# A nanobody against a bacterial HEPN domain

The starting nanobody sits on a largely helical, acidic face of a bacterial HEPN domain-containing protein.

Target: MNDNRVRVLKNKAEQDYTTVTILMSAQGSSPDIIVFHIQQMIEKLLKAFLVKMNVLYRFTHDITYLLEEAINIDGTFRNYYEISELLAPYAVIVRYEEGYEISFEEAEVLLDRALKLREKILCSIT

Starting nanobody: QVQLQESGGGLVQAGGSLRLSCAASGITFSSNTLAWYRQTPGKQRERIAIILSTNFAIYVDSVKGRFTISRDDAKNTMYLQMNSLIPEDTAVYYCNLYDLEDFKLEQFWGRGTQVTVSS

Co-folded model of the target and the binder:
Amino acid sequence: MNDNRVRVLKNKAEQDYTTVTILMSAQGSSPDIIVFHIQQMIEKLLKAFLVKMNVLYRFTHDITYLLEEAINIDGTFRNYYEISELLAPYAVIVRYEEGYEISFEEAEVLLDRALKLREKILCSIT
Amino acid sequence: QVQLQESGGGLVQAGGSLRLSCAASGITFSSNTLAWYRQTPGKQRERIAIILSTNFAIYVDSVKGRFTISRDDAKNTMYLQMNSLIPEDTAVYYCNLYDLEDFKLEQFWGRGTQVTVSS
């Protein structure tokens, strides 16, 4: 059961990553939609880690909370606090209105940092 | 203090090749996103290639297939291999580093190196 749940979460996170790479290459893509998928990828991977470690977590999209639970298991996850805080707003942002802008370059830097966390999680699950 | 320095520019005939280098001091590349920009006279600076710390690279269409961005983090150096050069590639080429520290995104720029492609 946990192994199947972990596999499903990993596969869904890979779908988000594939979406990000396609949108990054398309050039006409919305940076905030790119970052939304980066956040979704990290959320699913953090959940996969907690499931793998047999730790219950409350139903949430809050990746800062999920990271704090991961830190309680493996303190080296603290190195990723900043990227998780920067991604967290994108869990619930629906960009129908003005007020929050992110550049394409900023989205790329967020992806770069998020891929380091992705690598950490994937290594920790195996 | 962070400093970036480009080298390897010069005059080259159309169809030729150049390799640009960017060396950094005051910061290590190891977790930073790096890019090459260029600027032609009278135009805005444009980013032509970016490389993530994972070596994932993205190019603008005008250089795709001809230019290759790479990084050697052990040497704290980034490269741009430029093949099949055309006169439209004539520009000042800039090294760029994106740094995310203390919730602040910063960019650092080199001074630029001139590339001139003659027909």

Numbering runs sequentially along each chain, and residues are the nanobody's unless assigned to the target. Thr33 in CDR1 and Ser53 in CDR2 hydrogen-bond to target Asp112, with Leu52 alongside. Framework Arg47 forms a salt bridge with target Glu108, while CDR3 spreads over target Leu86, Val109 and Arg113. All structures and changes in binding here are computed, not measured.

## Ser53Thr, Glu101Asp and Leu105Asp

Predicted affinity falls, and the mutant cannot be placed reliably. In CDR3, Leu105 lies against target Glu106 and Val109, so aspartate may bring repulsion while removing hydrophobic contact. The other two mutations are conservative, though their share is unknown.

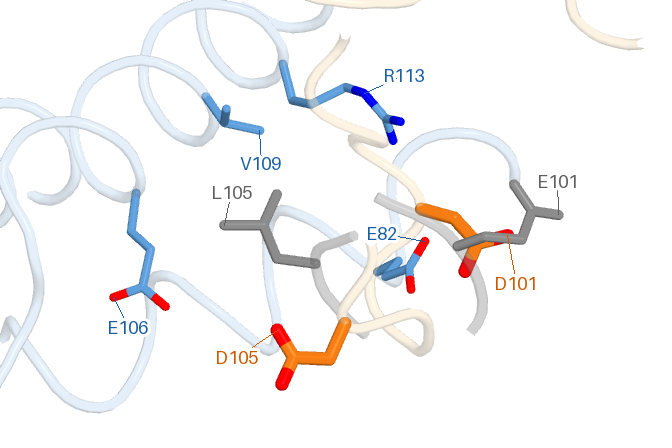
Leu105Asp and Glu101Asp overlaid on the baseline pose near target Glu82, Glu106 and Val109, with old side chains gray, new ones orange and target residues blue. Dashes in these pictures mark polar contacts in a single prediction; the text follows the consensus of the predictions, so the two can differ.

## Leu52Phe and Ser53Thr

Predicted affinity rises sharply. Phe52 keeps leucine's contacts with target Leu111 and Asp112 and reaches target Leu115. Thr53 retains serine's hydrogen bonds to that aspartate and now nestles against it. Together they probably make a snugger fit, although Phe56 and Ile58 lose contacts. This becomes the baseline.

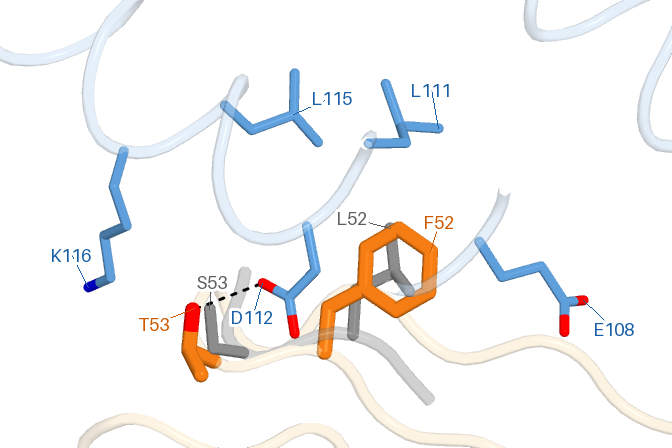
Leu52Phe and Ser53Thr beside target Leu111, Asp112 and Leu115.

## Asn32Ala and Leu100Phe

This pair brings a steep fall in predicted affinity. In the baseline, Asn32 only grazes target Asp112, while Leu100 covers target Leu86, Val109 and Leu110. With no trustworthy model of the mutant complex, the cause stays open.

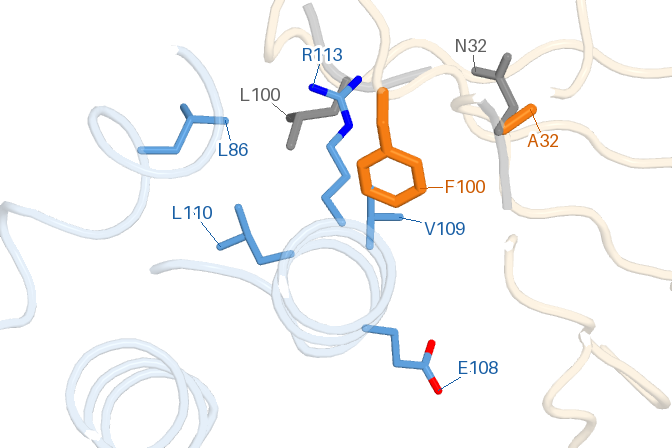
Leu100Phe and Asn32Ala overlaid on the baseline pose near target Leu86, Val109 and Leu110.

## Thr53Ser, Phe56Leu and Asp99Thr

Predicted affinity drops heavily, with no dependable pose. Neither Phe56 nor Asp99 has a stable contact to lose. Serine gives up the methyl group beside target Asp112, but the starting design docks with serine, so these contacts explain little.

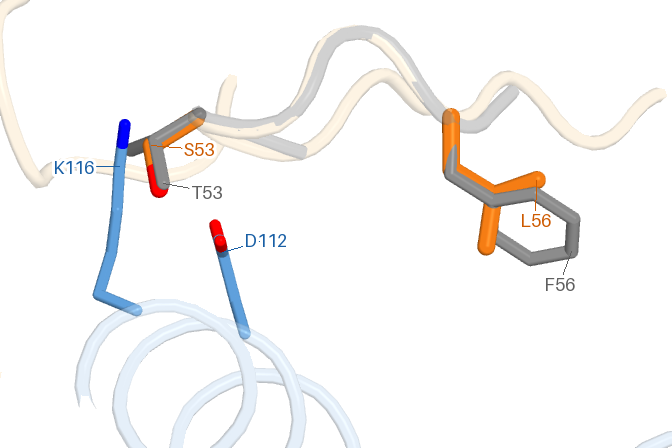
Thr53Ser and Phe56Leu overlaid on the baseline pose, with target Asp112 and Lys116.

## Phe52Val, Thr53Glu and Phe103Ser

The mutant loses much of its predicted affinity and finds no convincing placement. Valine probably falls short of target Leu115, and glutamate sets a negative charge beside target Asp112. Serine also removes the CDR3 ring lying on target Glu85 and Leu86.

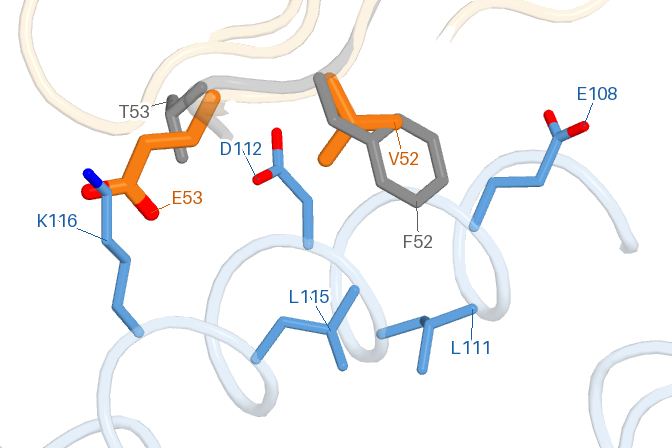
Phe52Val and Thr53Glu overlaid on the baseline pose near target Leu111, Asp112 and Leu115.

## Phe52Trp and Phe103Leu

A large fall in predicted affinity follows, and the pose is uncertain. Tryptophan may be too broad for the space by target Leu111 and Leu115, though the smaller residue at 103 prevents a clean attribution.

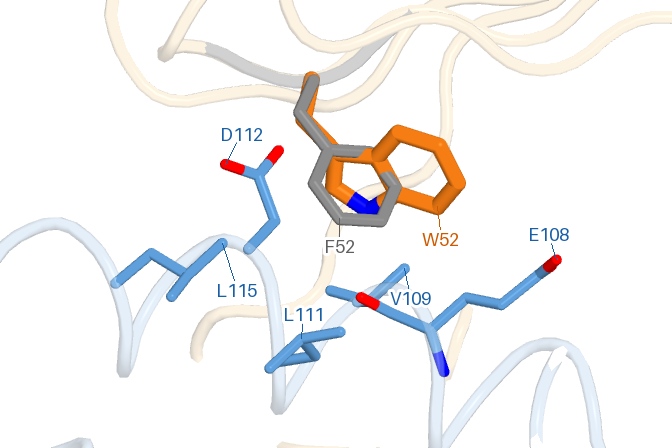
Phe52Trp overlaid on the baseline pose against target Leu111, Asp112 and Leu115.

## Tyr98Gly, Glu101Lys and Leu105Lys

Predicted affinity falls a long way, leaving no reliable complex. Lysines might seem suited to this acidic surface, but Tyr98 and Leu105 both cover target Glu105 and Val109. Losing that cover may outweigh any electrostatic gain.

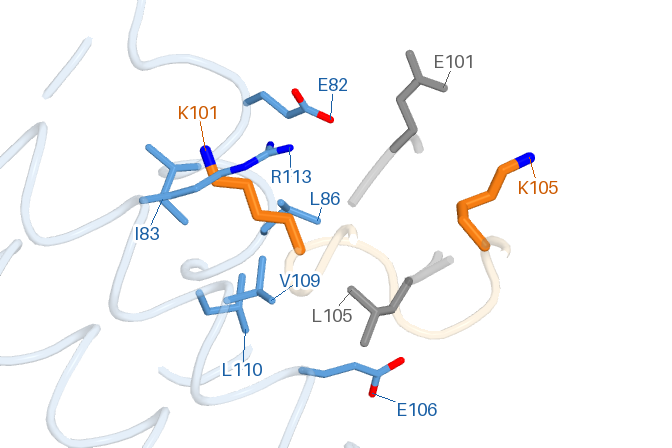
Leu105Lys and Glu101Lys overlaid on the baseline pose near target Glu82, Glu106 and Val109.

## Tyr98Lys and Asp102Gly

Here predicted affinity climbs substantially. Lys98 preserves tyrosine's contacts with target Glu105 and Val109 and adds a salt bridge to target Glu108. Gly102 remains peripheral but removes an acid near target Glu82, which may also help. Elsewhere, Arg47 gains a hydrogen bond to the backbone of target Met24. Both mutations join the baseline.

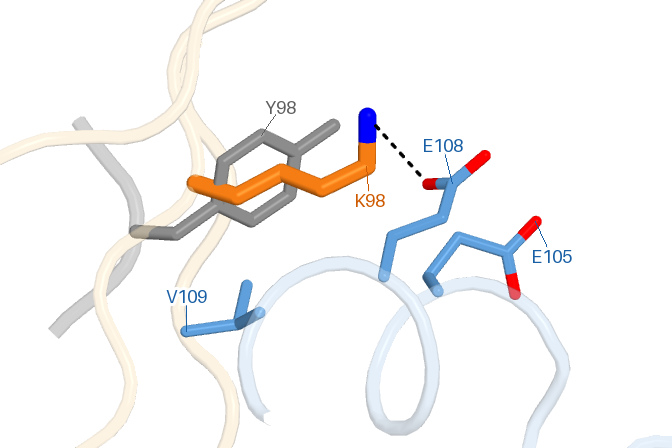
Tyr98Lys beside target Glu105, Glu108 and Val109.

## Asn32Thr, Leu100Arg and Leu105Gly

Predicted affinity is far lower, and docking is unresolved. Arginine replaces a leucine resting on target Val109 and Leu110, perhaps bringing positive charge too near target Arg113. Glycine strips away the side chain that meets target Glu105 and Glu106.

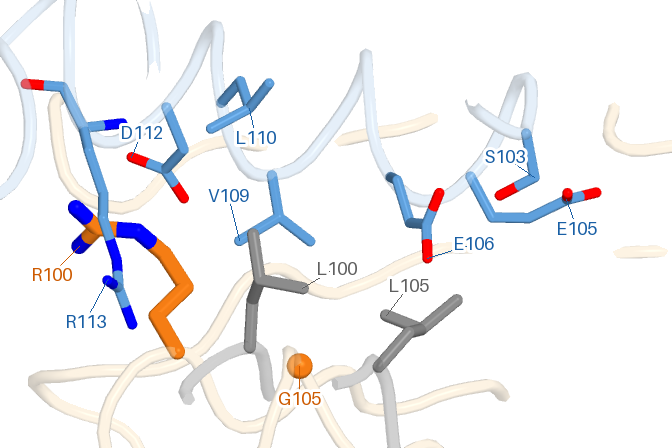
Leu100Arg and Leu105Gly overlaid on the baseline pose near target Glu106, Val109, Leu110 and Arg113.

## Asn32Tyr and Leu100Phe

Predicted affinity is essentially unchanged, so the baseline stays. Tyr32 is as marginal as asparagine. Phe100 keeps leucine's contacts, including the backbone hydrogen bond to target Arg113, and extends to target Glu106. The ring can evidently fit in this setting, without a net benefit for the pair.

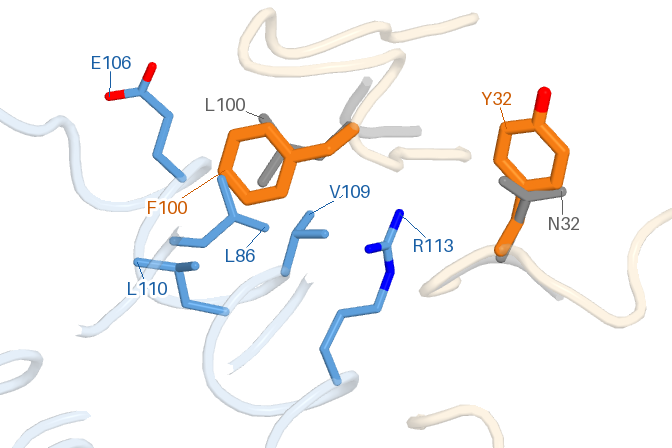
Leu100Phe and Asn32Tyr, with target Glu106, Val109, Leu110 and Arg113.

## Thr33Val and Phe52Ile

These mutations cut predicted affinity severely and leave no credible pose. Valine matches threonine's shape but lacks the hydroxyl that bonds to target Asp112. Isoleucine, branched near the backbone, may also cover target Leu111 and Leu115 poorly.

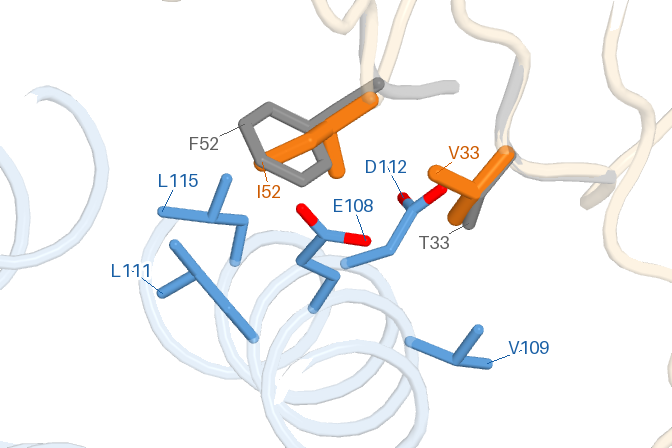
Phe52Ile and Thr33Val overlaid on the baseline pose around target Leu111, Asp112 and Leu115.

## Lys98Ala and Phe103Gly

Predicted affinity falls markedly. Ala98 loses the salt bridge to target Glu108 and the contact with target Glu105, only brushing target Val109. Gly103 largely lets go of target Leu86, and Arg47, Phe56 and Ile58 also lose contacts. The missing lysine is a plausible cause, though it is not tested alone.

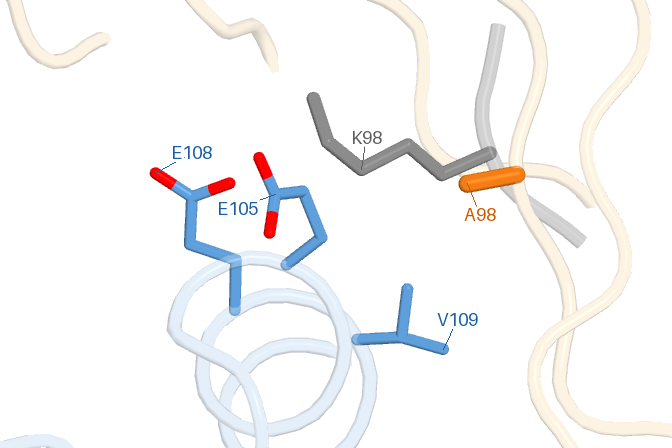
Lys98Ala opposite target Glu105, Glu108 and Val109.

## Phe52Val, Leu100Asn and Phe103Trp

The fall in predicted affinity is large, with no settled placement. Valine shrinks the CDR2 contact with the target's leucines, asparagine puts a polar group against target Val109 and Leu110, and tryptophan adds bulk at target Leu86. Any could contribute.

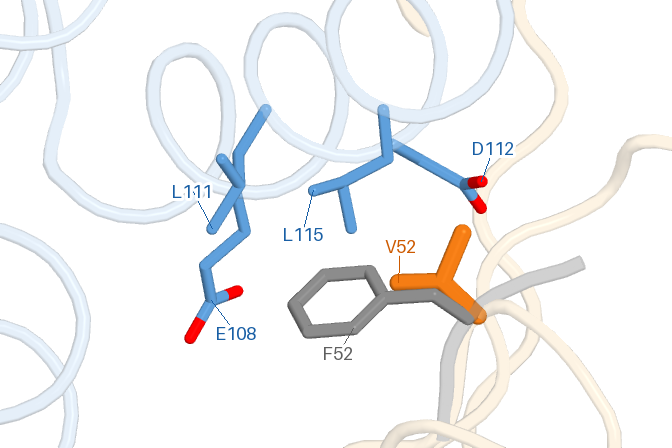
Phe52Val overlaid on the baseline pose beside target Leu111, Asp112 and Leu115.

## Phe56Leu, Asp99Arg and Phe103Gly

Predicted affinity rises, and all three are carried forward. Leu56 keeps the contact with target Tyr17 and trades target Thr21 for Leu115, perhaps consolidating the hydrophobic patch beside Phe52. Arg99 makes no lasting contact but may suit the target's overall negative charge. Gly103 only skims target Glu82 and Leu86, so the ring is dispensable here, which points toward Lys98Ala as the trouble in the earlier pair.

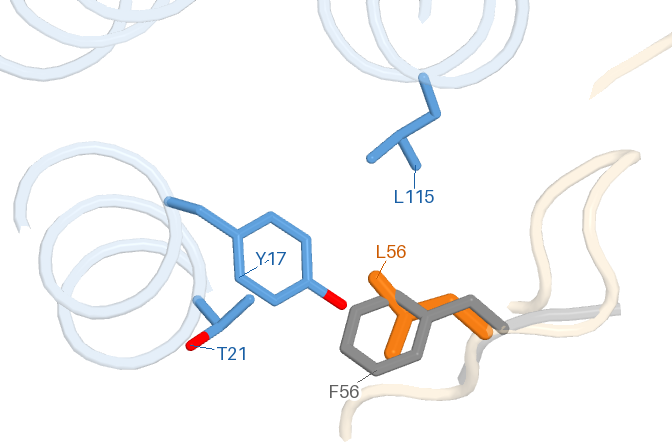
Phe56Leu among target Tyr17, Thr21 and Leu115.

## Phe52Ile and Thr54Lys

Predicted affinity plunges, and the pose becomes unreliable. Position 52 again loses its ring. Thr54 fits against target Leu115, Lys116 and Glu119, where a long, positive side chain could be crowded or repelled by the target's lysine.

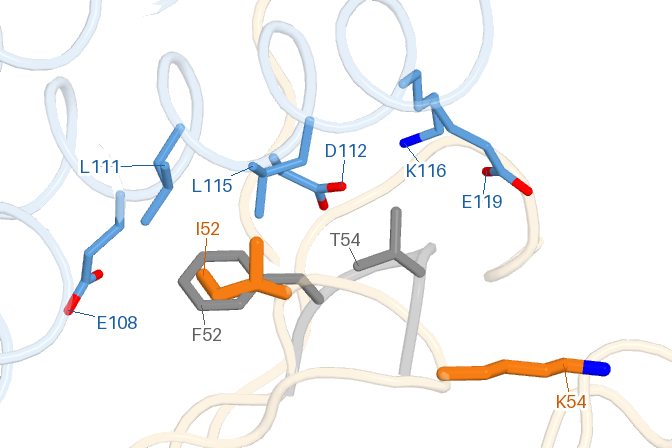
Phe52Ile and Thr54Lys, with target Leu111, Leu115, Lys116 and Glu119.

## Thr33Met and Thr54His

This mutant has much weaker predicted affinity and no well-defined complex. Methionine cannot supply Thr33's hydrogen bond to target Asp112, and histidine may be too bulky against target Leu115 and Lys116.

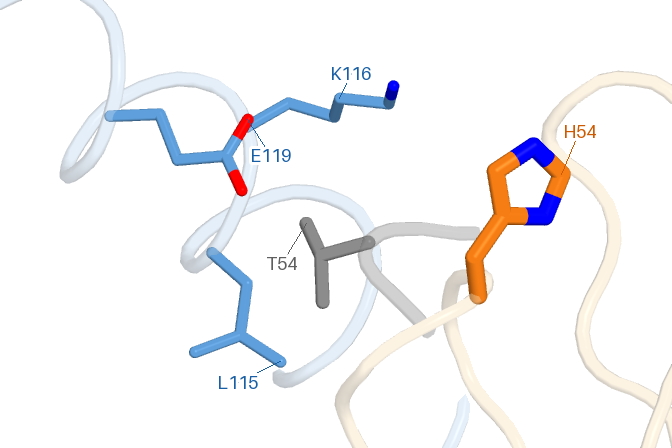
Thr54His overlaid on the baseline pose near target Leu115, Lys116 and Glu119.

## Phe52Tyr and Leu100Tyr

Predicted affinity falls despite added contacts. Tyr52 keeps phenylalanine's partners and hydrogen-bonds to the backbone of target Glu108. Tyr100 stays on target Val109, reaches target Leu110 and makes a backbone hydrogen bond to target Arg113. The contacts do not explain the loss, though shielding hydroxyls from water may carry a cost.

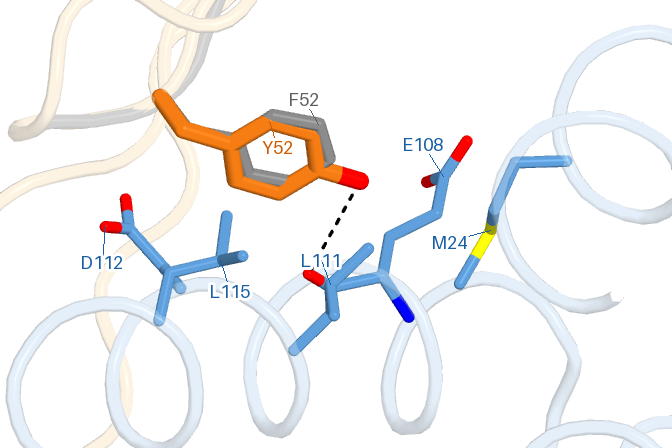
Phe52Tyr among target Glu108, Leu111, Asp112 and Leu115.

## What this target wants

The best design combines Leu52Phe, Ser53Thr, Phe56Leu, Tyr98Lys, Asp99Arg, Asp102Gly and Phe103Gly. Its modelled interface is confident, and its predicted affinity is far above the start.

Final nanobody: QVQLQESGGGLVQAGGSLRLSCAASGITFSSNTLAWYRQTPGKQRERIAIIFTTNLAIYVDSVKGRFTISRDDAKNTMYLQMNSLIPEDTAVYYCNLKRLEGGKLEQFWGRGTQVTVSS

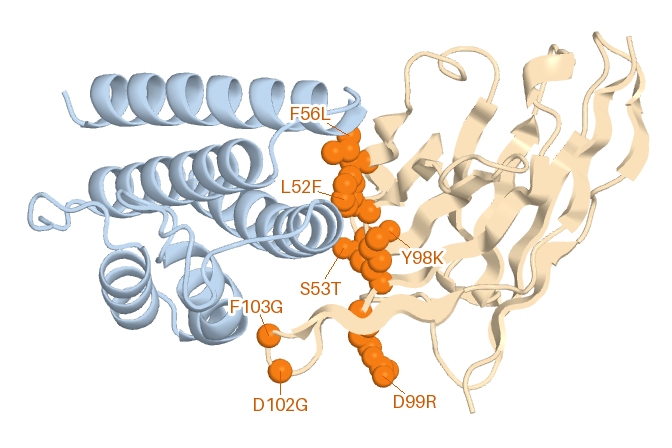
The final complex, with the target pale blue, the nanobody pale orange and side chains that differ from the start as orange spheres.

The predictions favor small hydroxyl side chains at 33 and 53 to hydrogen-bond with target Asp112, and phenylalanine at 52 across target Leu111 and Leu115, flanked by a compact Thr54 and a hydrophobic Leu56. Target Glu108 is best met by positive charge, from Arg47 and a Lys98 long enough to cover target Val109 too. Positions 100 and 105 appear to suit nonpolar side chains, while 102 and 103 can be glycine.

Since mutations always come in groups, the cautions are inferences. The predictions argue against replacing Phe52, losing the Thr33 hydroxyl, enlarging Thr54, shortening Lys98, putting polar residues at 100 or 105, and placing an acid opposite target Asp112 or Glu106.